Designing a minibinder against a HicB family antitoxin

The target is a toxin-antitoxin system HicB family antitoxin from Cyanophyceae, possibly just one domain of it.

Target sequence: MTLIANYVKRYSYLVEYSTEDEAYLARCVELGIVAHGETQEEALAAIKTATKVHLQMLKEDSEPLPEPLSLQRFSGKLNLRMSPEKHREIVLRAKALGVSINYYINSRL

Starting binder: MTRKEAIKRSREIAKLAEKEGIYVPIVFVDKNGKAKMRMEGLSEELKEKVEELQEEAEKSGIKIGFVIASKRYLEQ

Predicted complex (target, then binder):
């Protein structure tokens, strides 16, 4: 199986109906592209074909192919920035509940 | 133009391209995506229609990528 075929198989696809667009939309998360269709099946088929061709174009242009999220490792550590007001609220609410800030944030996700 | 209008016009272009044996999946690009386009193999009529849609979409803040695939790119 080629690298492109393996990536297309492993990329994350989200399909939904858009009332605003009056169409089914299918998104390839890793590429940030969205295809459309009159049915879920049509939109999904369209985004998979578009993804395959898009990756071929990236390769032809000597650009990196984004790695599928499903194949990446995540440490669970990140730097979070927020407004001073929201920061104060989180500290207060965590203290009031007797839990860590990390625990409080995770419980609210 | 709205995205609904862009979708409608992209379907019209796809119908014309089918007559030429060409698959043209027109896609939108979100703010984190990169637009890619290939126009090789399109008739001058199709190229003009794709360019008009792209220009009008850009004026409306809609990023459109055109994934144009001749038979050499497609297995289906």
């Amino acid at each position: 199986m080629t690298l492109i075929a393996n990536y297309v198989k492993r990329y994350s696809y989200l399909v939904e109906y858009s009332t605003e667009d009056e169409a089914y939309l299918a998104r390839c998360v890793e590429l940030g592209i969205v295809a459309h269709g009159e049915t879920q099946e049509e939109a999904l088929a369209a985004i998979k074909t578009a993804t395959k061709v898009h990756l071929q174009m990236l390769k032809e242009d000597s650009e990196p192919l984004p790695e599928p999220l499903s194949l990446q490792r995540f440490s669970g550590k990140l730097n979070l920035r927020m407004s001073p007001e929201k920061h104060r609220e989180i500290v207060l609410r965590a203290k009031a509940l007797g839990v860590s800030i990390n625990y409080y944030i995770n419980s609210r996700l | 133009m709205t995205r609904k209008e862009a979708i409608k016009r992209s379907r019209e272009i796809a119908k014309l391209a089918e007559k030429e044996g060409i698959y043209v999946p027109i896609v939108f690009v979100d703010k984190n995506g990169k637009a890619k386009m290939r126009m090789e193999g399109l008739s001058e009529e199709l190229k003009e229609k794709v360019e008009e849609l792209q220009e009008e979409a850009e004026k409306s803040g809609i990023k459109i990528g055109f994934v144009i695939a001749s038979k050499r790119y497609l297995e289906q």

Every structure and binding effect described here is computed, and none has been measured.

Q: What happens when the binder's loop residue K36 becomes tryptophan, K36W?

A: The modelled interaction gets weaker. Lysine packs against the target's H54, M57 and L58 and forms salt bridges with its D61 and E63. Tryptophan stays against H54 and M57 and adds a hydrogen bond to H54, but loses L58 and the salt bridges. The rigid ring may fit this helical surface less well than a flexible chain. The starting design remains the incumbent, the best design so far.

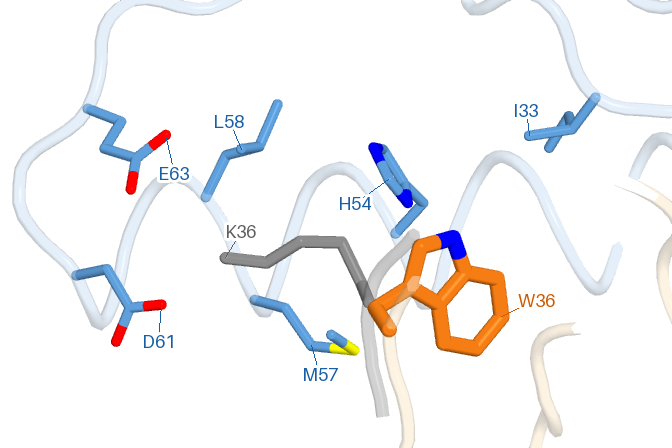
K36W beside the target's H54, M57, L58, D61 and E63, with the old side chain gray, the new one orange and target residues blue. The close-ups each come from a single predicted structure, whose polar contacts are dashed; the text follows the consensus of the predictions, so the two can differ.

Q: How does a small polar residue fare there, with K36N?

A: It is predicted to bind worse than the incumbent. Like tryptophan, asparagine hydrogen-bonds to the target's H54 and touches H54 and M57, while giving up L58 and the salt bridges. A hydrogen bond to the histidine apparently does not make up for what is lost, and lysine stays.

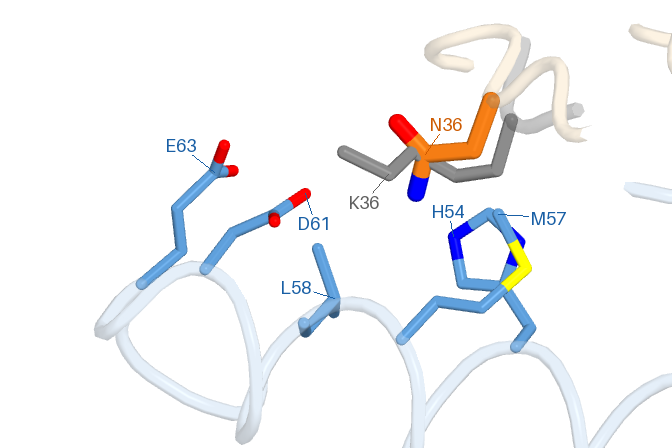
K36N with the target's H54, M57, L58, D61 and E63.

Q: What does I7F, in the binder's first helix, do?

A: It comes out behind in the prediction. Isoleucine packs against H36 on a target strand. Phenylalanine keeps that contact and also reaches the target's A23, but the binder's S10 loses its hydrogen bond to H36. The larger ring may disturb how the helix sits against the histidine. The change is dropped.

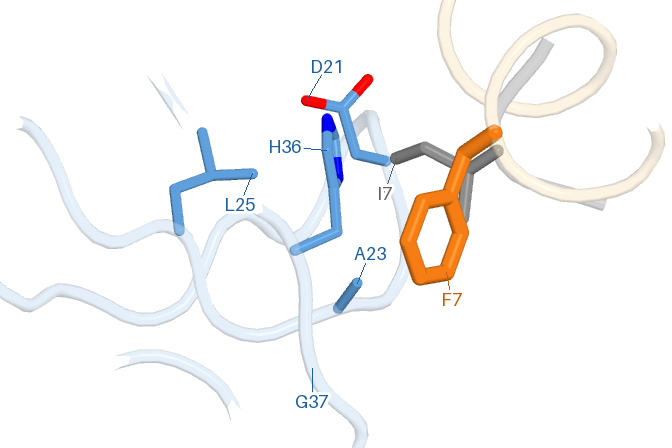
I7F near the target's D21, A23, L25 and H36.

Q: Earlier in that helix, what is the effect of K4M?

A: Predicted affinity is about the same. Lysine lies against the target's D21 and E22 and forms a salt bridge with E22. Methionine, similarly long but uncharged, keeps the packing alone, which suggests that this salt bridge adds little. The incumbent stands.

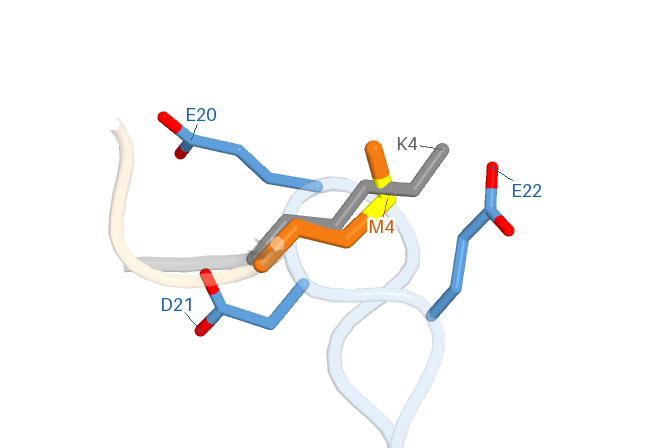
K4M with the target's E20, D21 and E22.

Q: What comes of S10N, also in the first helix?

A: The prediction is essentially unchanged. Asparagine hydrogen-bonds to the target's H36 just as serine does, and the binder's R11 now touches the target's E38. One small polar group seems about as useful here as the other, and the change is not kept.

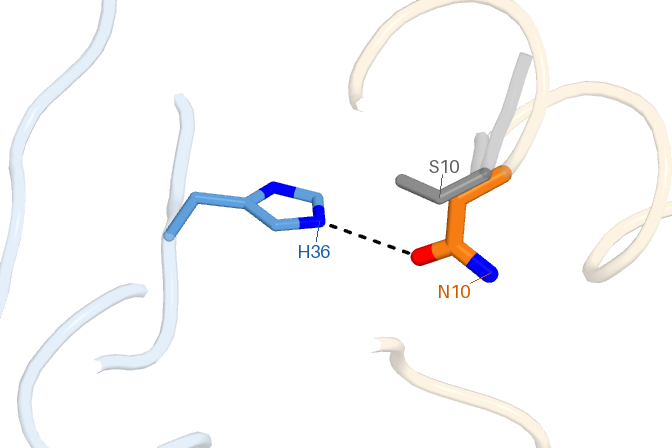
S10N beside the target's H36.

Q: How does F28I, in the binder's first strand, compare?

A: The design is less likely to bind, by the model. Both residues make a backbone hydrogen bond with the target's V34, the kind of link that pairs strands in a sheet. The contacts therefore do not explain the drop, though the aromatic ring may help hold the binder's strand in place. F28 stays.

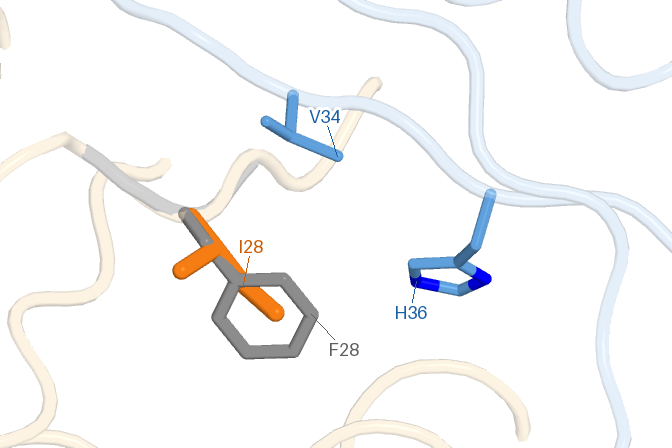
F28I with the target's V34 and H36.

Q: What if the charge at binder position 36 is reversed, with K36E?

A: Predicted affinity is lower. Glutamate keeps the packing on the target's M57 but loses H54 and L58, and it puts a negative charge near D61 and E63, where lysine makes salt bridges. Repulsion probably adds to the cost of poorer packing. The starting design is still the incumbent.

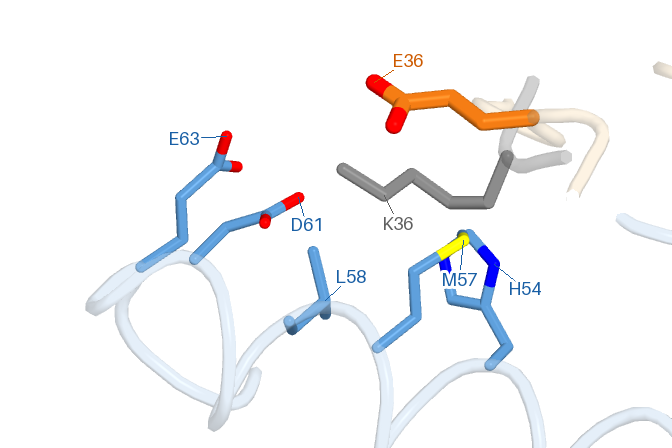
K36E facing the target's H54, M57, L58, D61 and E63.

Q: What does a nonpolar side chain do at binder position 10, with S10I?

A: The modelled interaction gets stronger. Serine's hydrogen bond to the target's H36 gives way to isoleucine packing against the same residue. Histidine offers a flat ring as well as polar atoms, and covering it may be worth more than an exposed hydrogen bond. Isoleucine also generally suits a helix better than serine does. S10I is carried forward as the new incumbent.

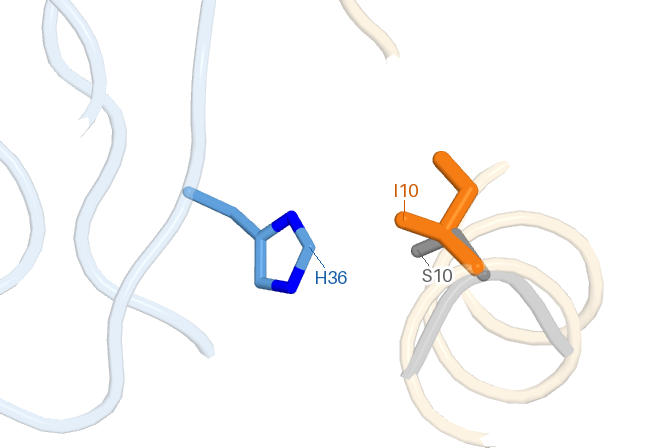
S10I beside the target's H36.

Q: With I10 in place, how does I7T fare?

A: It is predicted to bind far worse. Threonine still touches the target's H36, but the binder's K4 no longer packs on the target's D21, and the binder's Y73 loses its hydrogen bond to the target's E60. Threonine is branched like isoleucine but smaller and more polar, so it may seat the helix less securely. I7 is retained.

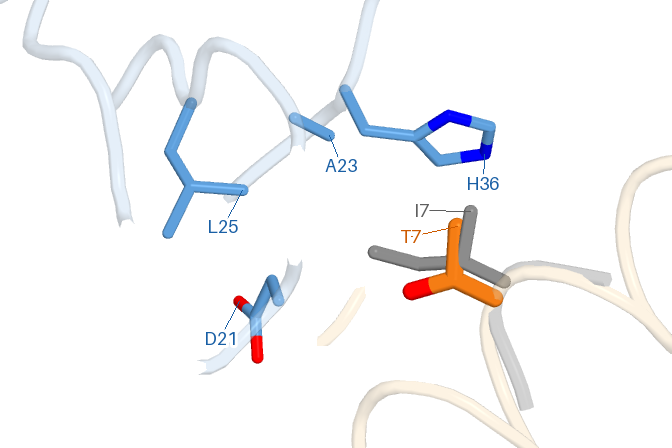
I7T near the target's D21, A23, L25 and H36.

Q: What is the result of F28L in the binder's first strand?

A: This design falls behind the incumbent in the prediction. The backbone hydrogen bond to the target's V34 survives. Elsewhere, the target's M57 loses contact with the binder's V67 and gains it with Y73. That exchange is no clear explanation, but leucine, like isoleucine, seems an incomplete substitute for the ring and is set aside.

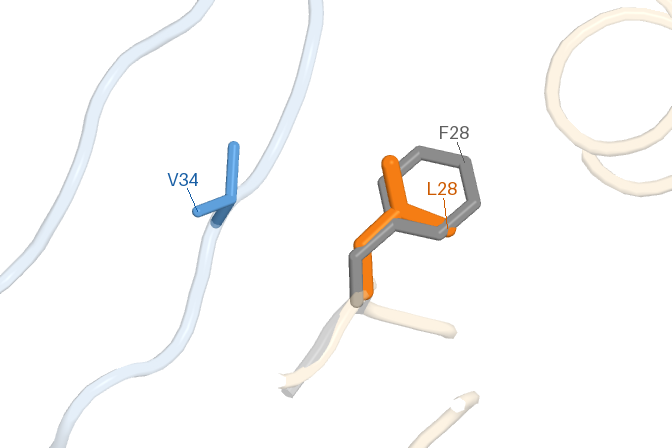
F28L next to the target's V34.

Q: And what about methionine at that position, F28M?

A: Predicted affinity is much lower. Again the backbone bond to the target's V34 holds, and the contacts leave the loss unexplained. Methionine is nonpolar and nearly as large as phenylalanine, so a flat, rigid shape may be what counts. The incumbent keeps F28.

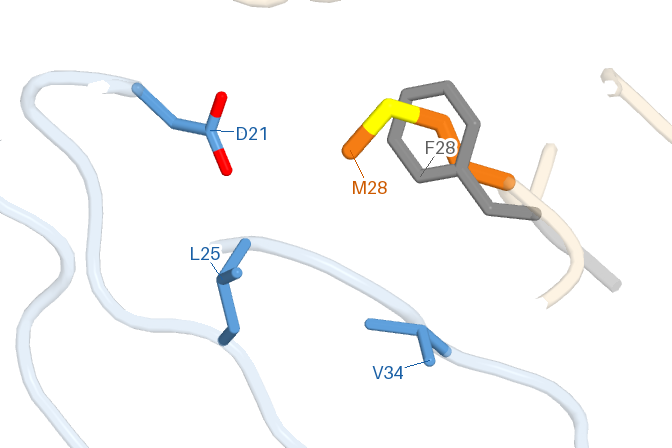
F28M with the target's D21, L25 and V34.

Q: What does R3K do near the start of the binder's first helix?

A: The model finds little difference in binding. Lysine reproduces both arginine's packing and its salt bridge with D21 in a target loop, although the binder's V67 slips off the target's M57. Either long, positive side chain appears to serve, and R3 stays.

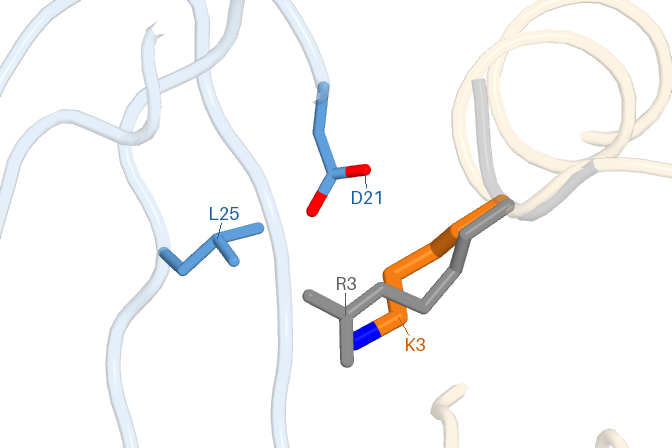
R3K with the target's D21 and L25.

Q: What follows from R38Y in the binder's loop?

A: The design is far less likely to bind, by the model. In the incumbent, arginine lies against the target's M57 and forms salt bridges with its E60 and D61. With tyrosine, the binder cannot be placed reliably, so there are no new contacts to trust. A long, positive side chain probably matters at this acidic end of the target helix. The change is discarded.

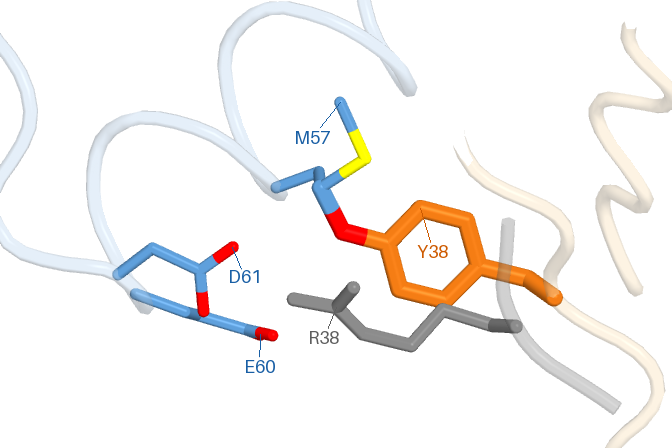
R38Y and the target's M57, E60 and D61.

Q: How does P25N, in the binder's first strand, turn out?

A: It comes out ahead in the prediction. Proline packs against the target's A50, whereas asparagine hydrogen-bonds to the target's H36. The interface also shifts around it: the binder's R11, V67 and Y73 gain packing on the target's E38, T49 and K52, respectively. Meanwhile the binder's I10 leaves H36, V67 leaves M57, and Y73 loses its hydrogen bond to E60.

The gain may come from the new hydrogen bond, from the resettling, or from removing proline, which lacks a backbone NH and often fits strands poorly. The incumbent now carries S10I and P25N.

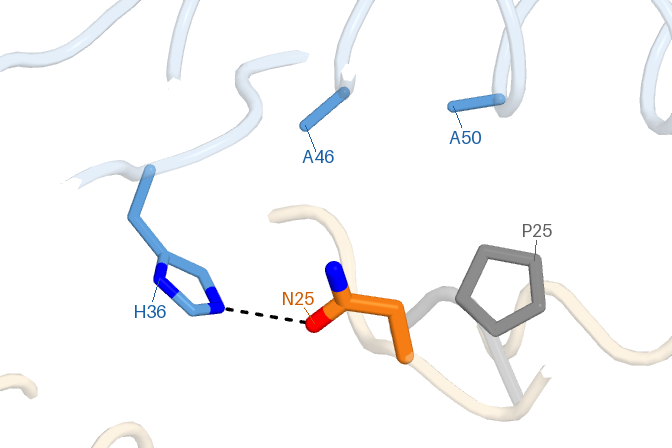
P25N among the target's H36, A46 and A50.

Q: On this incumbent, what does F28N do?

A: The modelled interaction gets much weaker. Phenylalanine makes its backbone hydrogen bond with the target's V34, but asparagine yields no dependable arrangement of the complex. Although any residue but proline could in principle make that bond, a small polar side chain may fail to support the strand that presents it. F28 is kept.

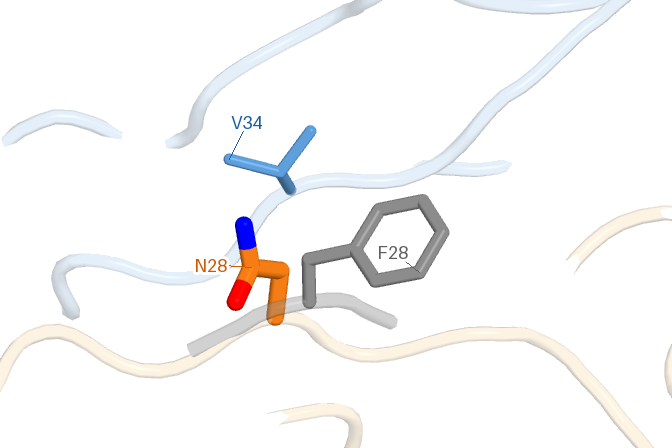
F28N and the target's V34.

Q: What happens with K36L in the binder's loop?

A: It is predicted to bind about as well as the incumbent. Leucine keeps lysine's packing on the target's H54, M57 and L58, without the salt bridges to D61 and E63. Tryptophan, asparagine and glutamate, tried on the starting design, all lose L58 and all fall behind. Together these rounds suggest that covering the nonpolar patch matters more than the positive charge. With no clear gain, K36 stays.

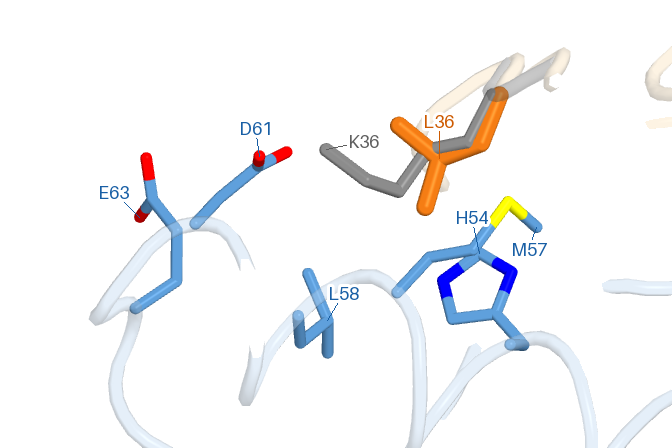
K36L with the target's H54, M57, L58, D61 and E63.

Q: What about the neighboring binder residue, with M37V?

A: Predicted affinity is lower. Methionine only grazes the target's M57, and valine has no lasting contact with the target. Elsewhere, the binder's N25 trades its hydrogen bond to the target's H36 for packing on A50, and its I10 returns to H36. The binder's V67 moves from the target's T49 back to M57, and its R11 leaves E38. Much of the shift seen with P25N is undone, so M37 may act indirectly by shaping the loop. It is retained.

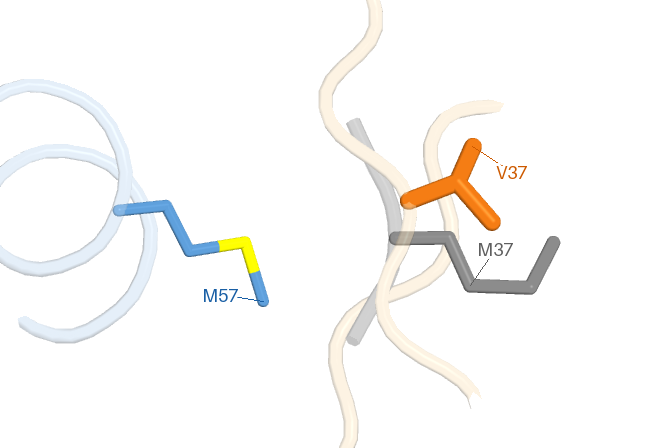
M37V near the target's M57.

Q: How does I7L, an exchange of isomers in the binder's first helix, compare?

A: It lands far behind in the prediction. Leucine still packs on the target's H36, but the binder's N25 hydrogen-bonds to the backbone of the target's A46 instead of to H36. The binder's K4 and R11 lose their packing on the target's D21 and E38, while its Y73 gains packing and a hydrogen bond with E60. Since phenylalanine and threonine also fall short, isoleucine's particular shape probably helps position the helix. The change is not adopted.

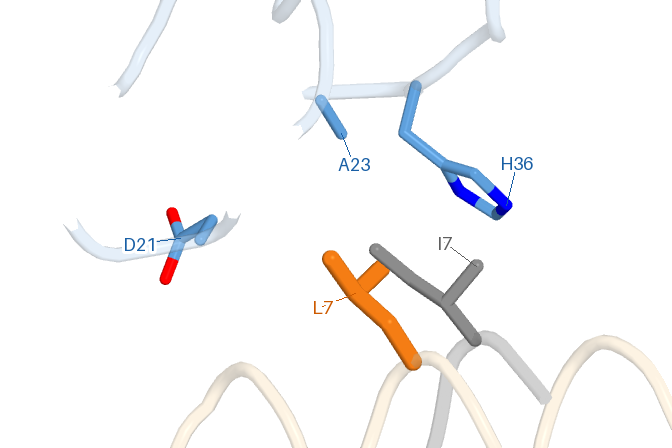
I7L near the target's D21, A23 and H36.

The best design overall combines S10I and P25N, and it is predicted to bind far better than the starting design, with a confidently modelled interface.

Final binder: MTRKEAIKRIREIAKLAEKEGIYVNIVFVDKNGKAKMRMEGLSEELKEKVEELQEEAEKSGIKIGFVIASKRYLEQ

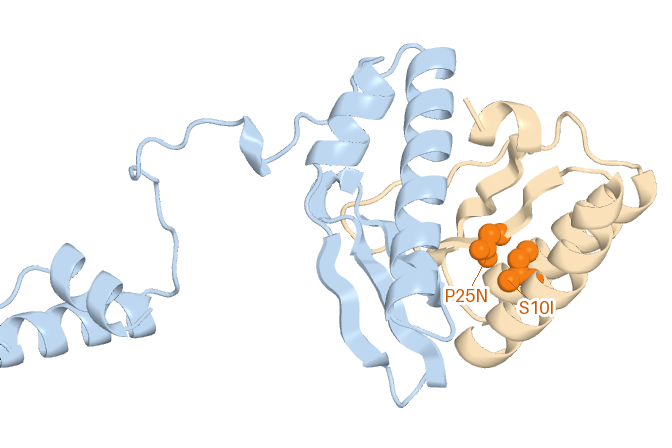
The whole final complex, with the target pale blue, the binder pale orange and the side chains that differ from the start as orange spheres.

For this target, the predictions favor a binder strand paired with the target's G32 to A35. The binder's F28 and D30 make backbone hydrogen bonds to V34 and G32, its V27 packs on I33, V34 and A35, and its D30 forms a salt bridge with the target's R27. Phenylalanine is preferred at position 28 over every aliphatic or polar replacement tried.

Around the target's H36, the model favors isoleucine at binder position 7 and asparagine at 25. Isoleucine is also the best residue tried at 10, though it no longer packs on H36 once N25 is present. Near the target's D21 and E22 there is more freedom: binder position 3 accepts arginine or lysine, and position 4 lysine or methionine.

Along the target's helix, the predictions favor lysine or leucine at binder position 36 to cover H54, M57 and L58, methionine at 37, and arginine at 38 to meet E60 and D61. The binder's K34 pairs with the target's E63, and its Y23, V67, Y73 and L74 lie along T49 to Q56, though none of these is varied. The changes to avoid, by the model, are an acidic side chain facing D61 and E63, tyrosine in place of R38, and even conservative-looking replacements of the binder's I7 or F28.